Swaps in a minibinder against a Chlamydia HPr family phosphocarrier

The target is an HPr family phosphocarrier protein from Chlamydia.

Target sequence: MEEDAKCTSCLEDIEPVDCYESSDEVKVTHAFIVQNASGIHVRPASTLVKLFEGQECEVIFTYEGKSVNARSVMSILMLGVPQGGEIFVHLKGKDALHVLQKLQDIFAQGFGEL

Starting minibinder: NVSDRELDRVARRVDAAKDLSPDEKMALKQIIRELKEGEVDEAEMLRMLKSDVEKMPSEAARALARLLMKVIREALQ

A model of the two together, with the target as the first chain:
């Protein structure tokens, strides 16, 4: 849509109004609290990595200032997140909102360990 | 099934390794504990380790992950 109307004849402002192609690049950050008693141990970490398989989305987890690529079980485990820990999840990519919805569900269910 | 004896042997090497960070030791010992408890499918863990091993920054962590993979692979035969 371009018709922002406004401007058919005063096209000079096309410059960077920018628009840019924001279209495809979705970026979102969301905080999750770990509810399950054992925290993020191997089973939750494995579930997370499998959830990301096939998704076009960069996934970074940050806990207490330390950030890791969440597509690796070992990297997730190295964060050492206990019950009650707050993980900031940074998602970027075409599938970011889909991944966010899946993460909201699995964190709310405590990875099936409530 | 991987035997507890082999897993305990790998765990002792993790504990003795001087070139592992505390976070690396914790993560590897968590993996070993859950294998011993039957909480993780062994074939699935092997696939995950294969994907992760080259991403580990420490040579000690890579060597111990490969040792664990070998132990799991032998048990699956």
């Amino acid at each position: 849509m371009e018709e922002d109307a406004k401007c058919t004849s005063c096209l000079e402002d096309i410059e960077p109004v920018d628009c840019y192609e924001s279209s495809d690049e979705v970026k979102v950050t969301h905080a999750f609290i770990v509810q399950n008693a054992s925290g993020i141990h191997v089973r939750p970490a494995s579930t997370l990595v499998k959830l990301f398989e096939g998704q076009e989305c960069e996934v970074i987890f940050t806990y207490e200032g330390k950030s890791v690529n969440a597509r690796s079980v070992m990297s997730i485990l190295m964060l050492g997140v206990p019950q009650g820990g707050e993980i900031f999840v940074h998602l970027k990519g075409k599938d970011a909102l889909h991944v966010l919805q899946k993460l909201q569900d699995i964190f709310a269910q405590g990875f099936g360990e409530l | 099934n991987v035997s507890d004896r082999e897993l305990d042997r790998v765990a002792r090497r993790v504990d003795a390794a001087k070139d592992l960070s505390p976070d690396e030791k914790m993560a590897l010992k968590q993996i070993i504990r859950e294998l011993k408890e039957g909480e993780v499918d062994e074939a699935e863990m092997l696939r995950m380790l294969k994907s992760d091993v080259e991403k580990m920054p420490s040579e000690a962590a890579r060597a111990l992950a490969r040792l664990l993979m070998k132990v799991i692979r032998e048990a699956l035969q």

All structures and outcomes here were computed rather than measured, with binding judged from the predicted interfaces.

Trial 1. Swapping isoleucine 31 to alanine in the binder's second helix and methionine 48 to glutamate in its third made the modelled interface deteriorate sharply. Ile31 had rested against the target's Leu77, whereas the small alanine only grazed target Val42. Glu48 kept methionine's contact with target Val73 and made a hydrogen bond to Ser46. Binder Glu24 and Ala27 also lost touch with target Met74. Thinner hydrophobic packing is a plausible cause, though neither swap was isolated.

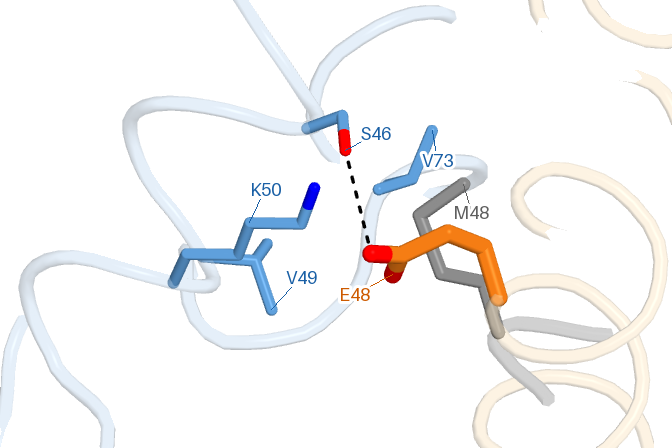
Methionine 48 to glutamate near target Ser46, Val49, Lys50 and Val73, with the old side chain gray, the new one orange and target residues blue. The close-ups each come from a single predicted structure, whose polar contacts are dashed; the text goes by what most predictions agree on, which may be fewer bonds.

Trial 2. Glutamine 30 to asparagine, in the second helix, was predicted to make the starting design bind more weakly. Gln30 had lain against the target's His41, while asparagine only brushed His41, Val42 and Leu77. The amide group was the same but sat on a chain one carbon shorter, so the loss probably came down to reach.

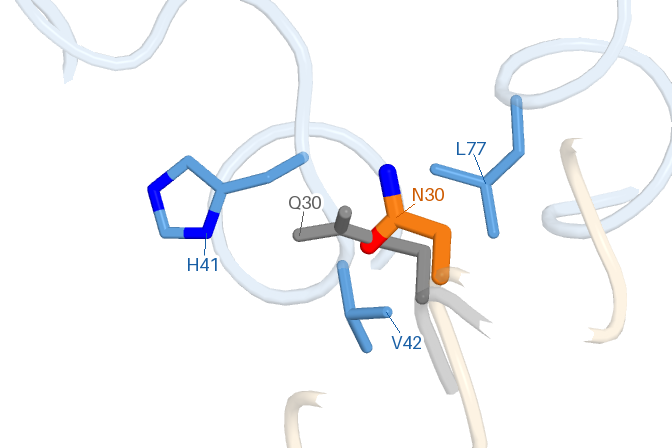
Glutamine 30 to asparagine beside target His41, Val42 and Leu77.

Trial 3. With aspartate 52 to asparagine, in the third helix, the modelled interface deteriorated badly. Asp52 had hydrogen bonded to the target's Ser72 and to the backbone of Val73 and Met74, but the variant could not be docked with confidence. Backbone NH groups at the start of a helix suit a negatively charged acceptor. Asparagine has nearly the same shape, but loses the charge and trades one acceptor for a donor, which likely explains the drop.

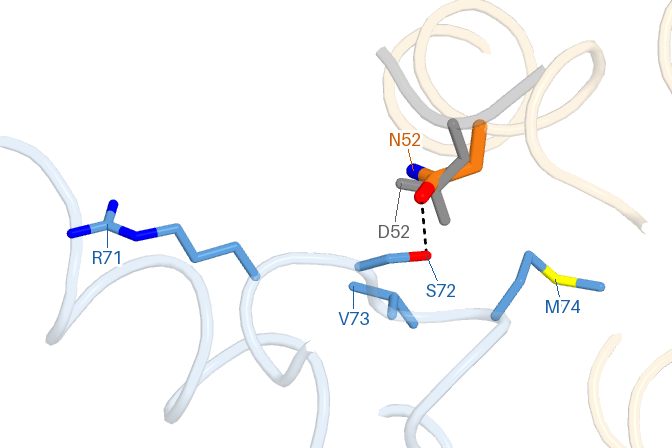
Aspartate 52 to asparagine by target Ser72, Val73 and Met74.

Trial 4. Glutamate 34 to lysine, in the second helix, together with aspartate 52 to asparagine, was expected to hurt a great deal. In the starting design, Glu34 had hydrogen bonded to the target's His41 and the backbone of Val42. Both acids were now gone, and no reliable pose emerged. Since Asn52 had been very damaging alone, this said little about the lysine.

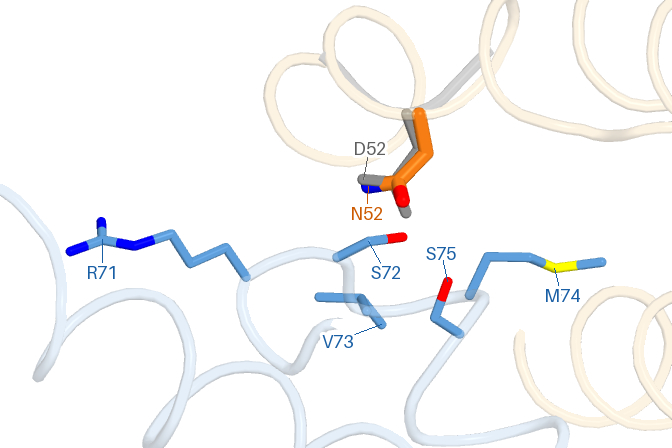
Aspartate 52 to asparagine, laid onto the earlier design's pose, near target Ser72, Val73 and Met74.

Trial 5. A variant with glutamate 24 to serine and alanine 27 to arginine, both in the second helix, was predicted to bind far more weakly. Glu24 had touched the target's Met74 and Met78, and Ala27 had nestled among Met74, Leu77 and Met78. The new binder's placement was uncertain. A long, charged arginine would probably fit poorly in that snug hydrophobic spot, although the serine may have contributed.

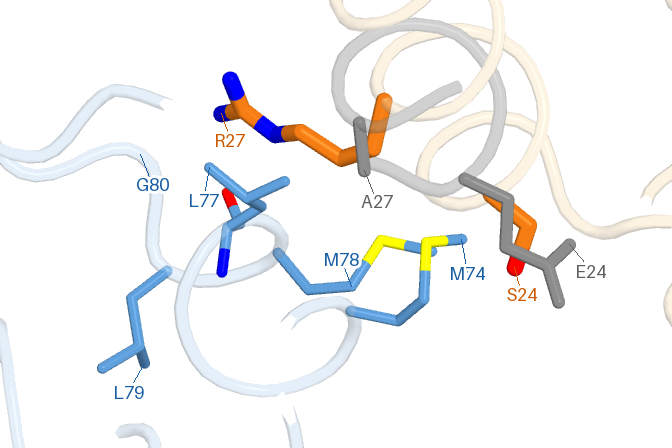
Alanine 27 to arginine and glutamate 24 to serine facing target Met74, Leu77 and Met78.

Trial 6. Methionine 26 to glutamate in the second helix, paired with aspartate 52 to proline, caused a large deterioration of the modelled interface. Met26 had covered the target's Met78 and Gly80, a surface that offers little to a charge. Proline cannot make the side-chain hydrogen bonds of Asp52 and tends to disrupt helices. Either swap could have mattered, and there was no trustworthy pose to inspect.

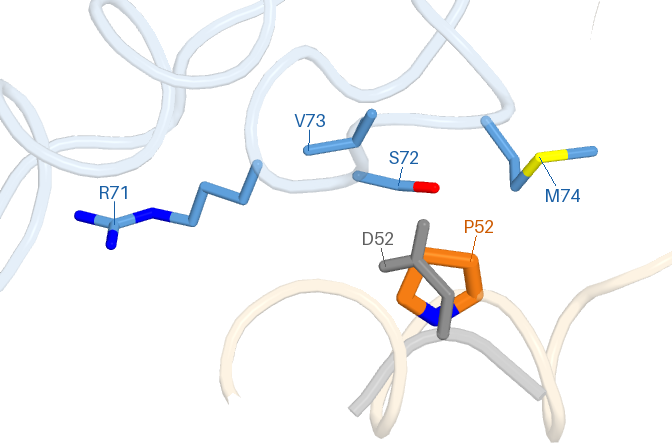
Aspartate 52 to proline next to target Ser72, Val73 and Met74.

Trial 7. Combining glutamate 34 to valine with aspartate 52 to glutamate was expected to hurt severely. Glu52 preserved the hydrogen bonds to the target's Ser72, Val73 and Met74. Val34 still touched target Val42, but the bonds to His41 and the Val42 backbone disappeared. Binder Val40 also came away from Val42, as did binder Glu24 from Met74. The contacts pointed mainly to position 34, without separating the swaps.

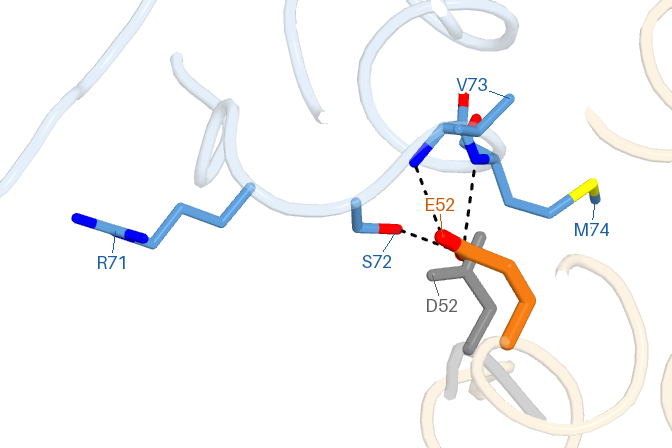
Aspartate 52 to glutamate against target Ser72, Val73 and Met74.

Trial 8. The modelled interface deteriorated with aspartate 23 to alanine and glutamate 34 to arginine, both in the second helix. Ala23 stayed against the target's Met78 but gave up the salt bridge to Lys66. Arg34 still hydrogen bonded to target His41, while the bond to the Val42 backbone passed to binder Gln30. That substitute may have been insufficient, or the missing salt bridge may have been the greater cost.

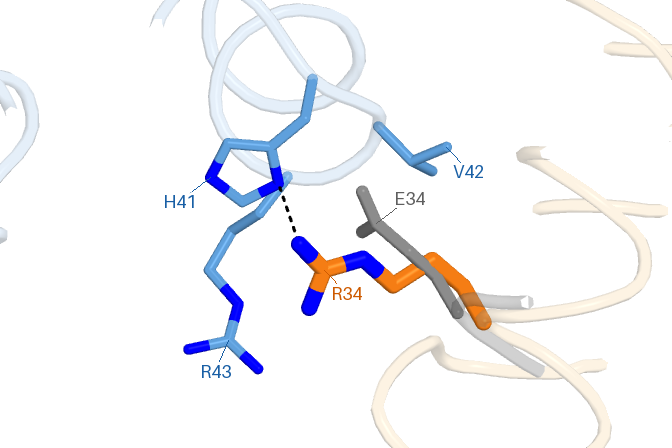
Glutamate 34 to arginine near target His41, Val42 and Arg43.

Trial 9. The modelled interface improved with leucine 28 to phenylalanine in the second helix and proline 57 to lysine in the loop after the third. Phe28 leaned on the target's Met74, as leucine had, and neither residue at 57 made lasting contact. Binder Met48 picked up packing against target Lys50. Aromatic rings often sit well against methionine, but the contacts did not reveal which swap helped. Both were carried forward in the best design so far.

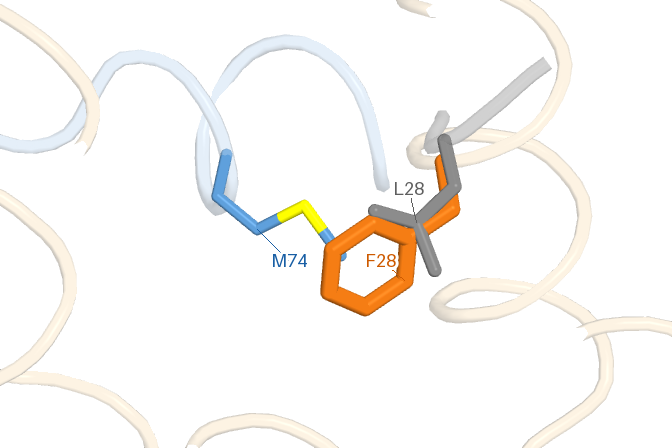
Leucine 28 to phenylalanine beside target Met74.

Trial 10. With serine 21 to phenylalanine, in the loop before the second helix, and glutamate 34 to isoleucine, the binder was predicted to bind more weakly than the best design so far. Ser21 had skimmed the target's Met78, and phenylalanine found no steady partner. Ile34 kept the packing on target Val42 but could form no side-chain hydrogen bonds, and binder Val40 slipped off Val42. The resemblance to Val34 suggested that this site needs more than hydrophobic contact.

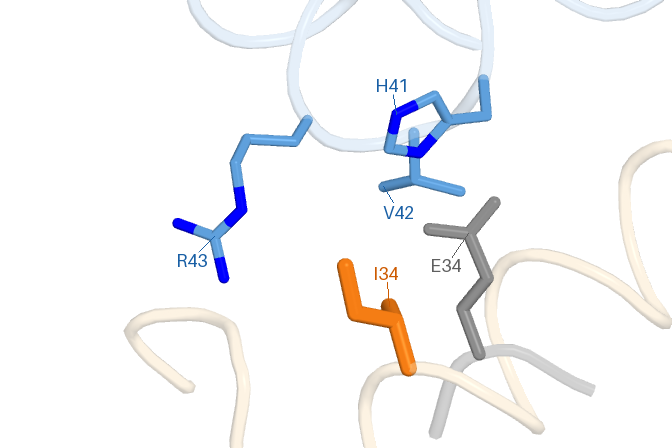
Glutamate 34 to isoleucine by target His41, Val42 and Arg43.

Trial 11. Phenylalanine 28 to threonine left the modelled interface essentially unchanged. The smaller threonine only just reached the target's Met74, so close packing from this position appeared dispensable. That also cast doubt on crediting the aromatic ring for the gain in trial 9. Phe28 stayed.

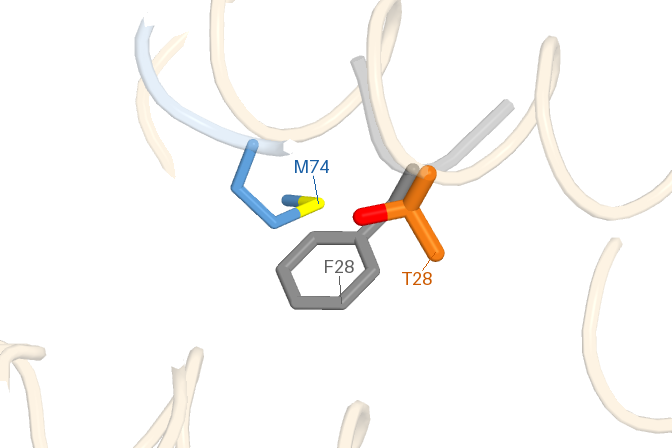
Phenylalanine 28 to threonine near target Met74.

Trial 12. After aspartate 52 to leucine, the binder was predicted to bind much more weakly. Its position on the target could no longer be assigned with confidence. Leucine is branched much like aspartate, but has nothing to accept hydrogen bonds from the target's Ser72 or the backbone of Val73 and Met74. Filling the space was apparently not enough.

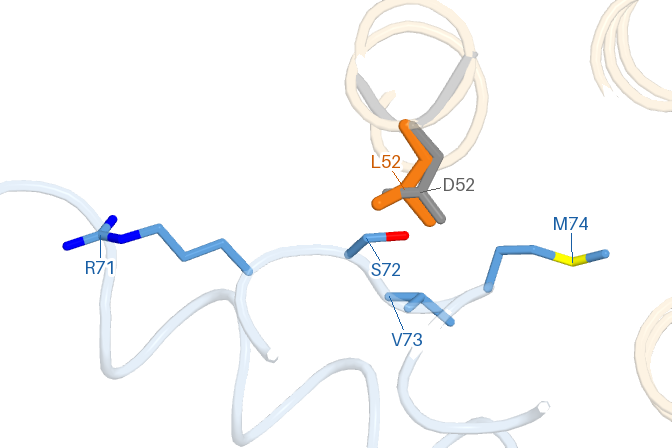
Aspartate 52 to leucine, laid onto the earlier design's pose, beside target Ser72, Val73 and Met74.

Trial 13. Methionine 48 to histidine was expected to help. Met48 had been lying against the target's Val49, Lys50 and Val73. Histidine let go of Lys50, held on to both valines, and added packing and a hydrogen bond with Ser46. A ring with polar nitrogens plausibly suits this mix of a hydroxyl and hydrophobic side chains. Glu48 had also bonded to Ser46 in trial 1, though without touching Val49 and alongside another swap. His48 joined the best design so far.

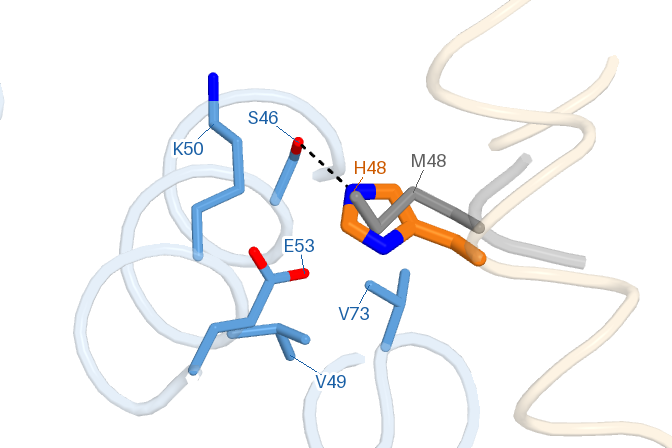
Methionine 48 to histidine among target Ser46, Val49, Lys50 and Val73.

Trial 14. Aspartate 52 to glutamate, this time alone, made no real difference to predicted binding. The longer acid retained the hydrogen bonds to the target's Ser72 and the backbone of Val73 and Met74, while its packing shifted from Met74 to Val73. Set beside asparagine and leucine, this suggested that the carboxylate mattered more than its exact reach. Asp52 was retained.

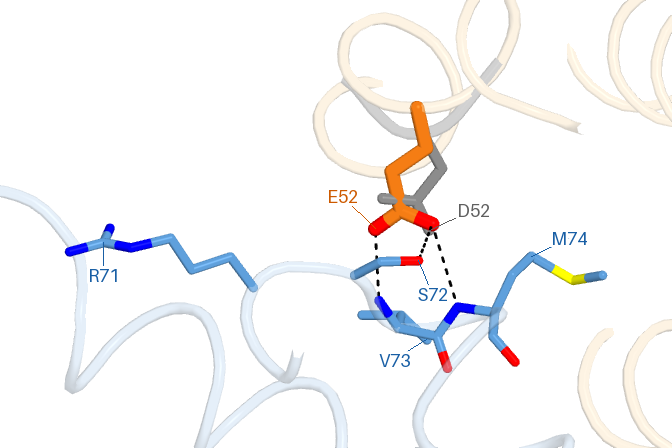
Aspartate 52 to glutamate facing target Ser72, Val73 and Met74.

Trial 15. When glutamate 34 to arginine accompanied aspartate 52 to glutamate, the modelled interface deteriorated greatly. Glu34 had been bonding to the target's His41 and the backbone of Val42 and Arg43, and the variant found no dependable pose. Because Glu52 alone had been tolerated in the same design, arginine was implicated, at least in this pairing. Its positive, hydrogen-donating tip is probably a poor match for backbone NH groups near Arg43.

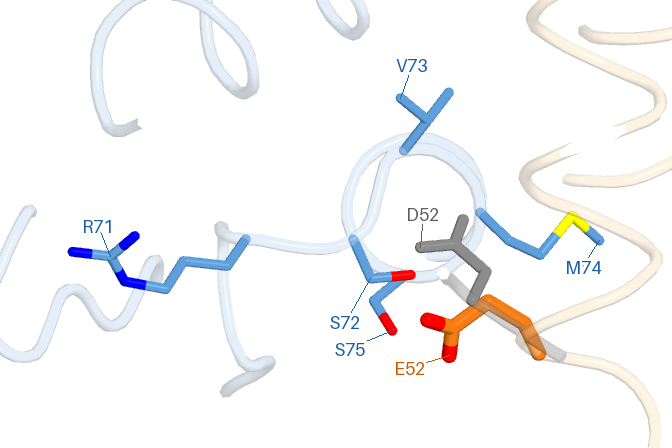
Aspartate 52 to glutamate near target Arg71, Ser72, Val73 and Met74.

Trial 16. Valine 40 to isoleucine, in the loop between the second and third helices, was expected neither to help nor to hurt. Both side chains packed against the target's Val42, and the extra carbon found no new partner. Either branched hydrophobic residue seemed adequate, and Val40 remained.

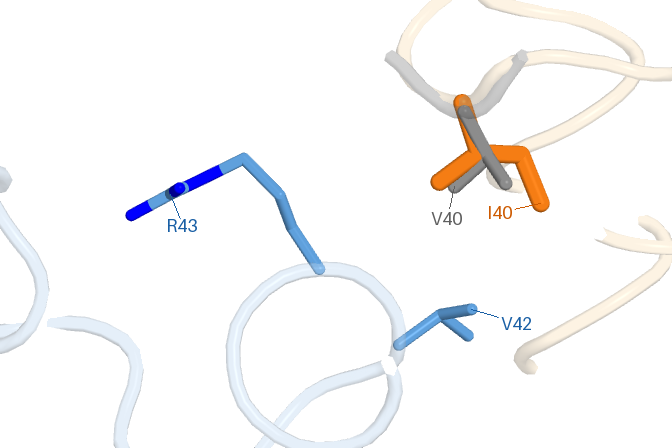
Valine 40 to isoleucine beside target Val42 and Arg43.

Trial 17. The modelled interface held about steady with glutamate 42 to proline and lysine 55 to isoleucine, both in the binder's third helix. Position 42 had no consistent contact before or after. Lys55 had only brushed the target's Arg71, and isoleucine just as lightly met Asn69 and Ser72. Both positions seemed too peripheral to matter much, and neither swap was kept.

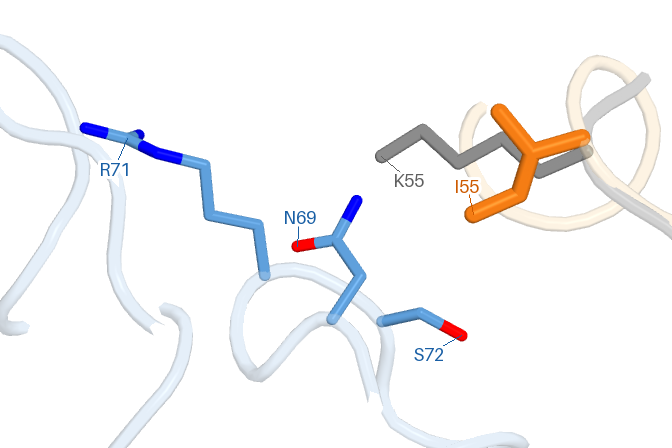
Lysine 55 to isoleucine near target Asn69, Arg71 and Ser72.

Trial 18. Lysine 55 to glutamate left predicted binding about where it was. Glutamate replaced the faint contact with the target's Arg71 with a hydrogen bond to Asn69. A bond at the edge of an interface competes with water, which may be why it brought no clear gain. Lys55 stayed.

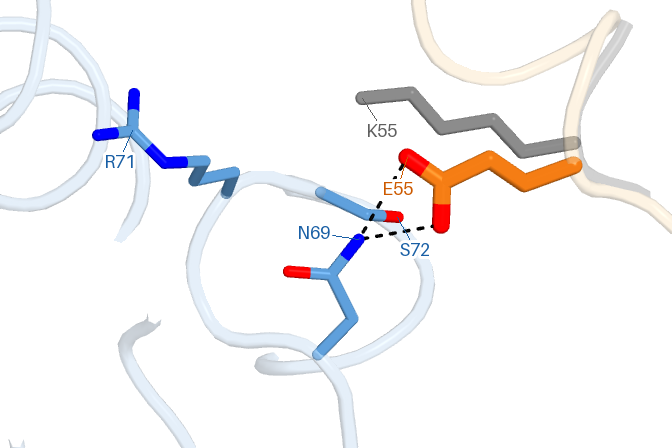
Lysine 55 to glutamate by target Asn69, Arg71 and Ser72.

The best design overall came from trial 13 and carried leucine 28 to phenylalanine, methionine 48 to histidine and proline 57 to lysine. It had a confident modelled interface and was predicted to bind far more tightly than the starting design.

Final sequence: NVSDRELDRVARRVDAAKDLSPDEKMAFKQIIRELKEGEVDEAEMLRHLKSDVEKMKSEAARALARLLMKVIREALQ

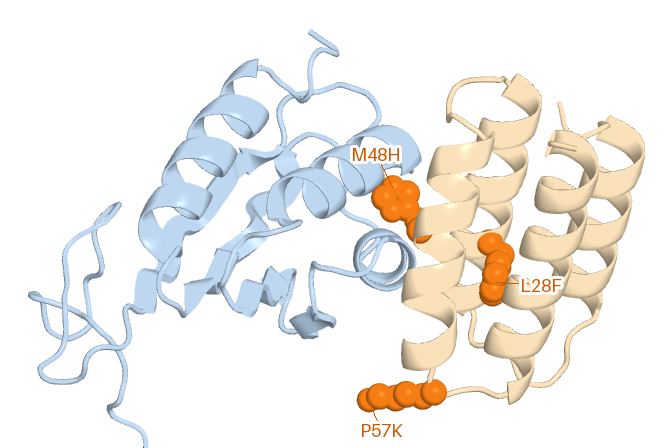
The final complex, with the target pale blue, the binder pale orange and the side chains that differ from the start as orange spheres.

Against this target, the predictions favor two acidic anchors with hydrophobic packing between them. The clearest is a carboxylate at binder position 52, aspartate or glutamate, bonding to the target's Ser72 and the backbone of Val73 and Met74. The other is binder Glu34, facing target His41 and the backbone of Val42 and Arg43. Every variant that replaced it was predicted to bind more weakly, although each carried a second swap.

The predictions also favor histidine at binder position 48, where it can bond to target Ser46 while packing on Val49 and Val73, and glutamine over asparagine at 30. Binder Met26, a small Ala27 and a bulky Ile31 covered the target's Met74, Leu77 and Met78 patch, and are worth keeping on the evidence of paired swaps. At the edges, binder Asp23 and Glu44 formed salt bridges with target Lys66 and Lys50, though their separate value was untested. Binder positions 28, 40, 42 and 55 tolerated the alternatives tried.

The models argue most strongly against an uncharged residue at binder position 52. They also discourage basic or purely hydrophobic side chains at 34 and, more tentatively, adding charge or removing packing over the target's hydrophobic patch.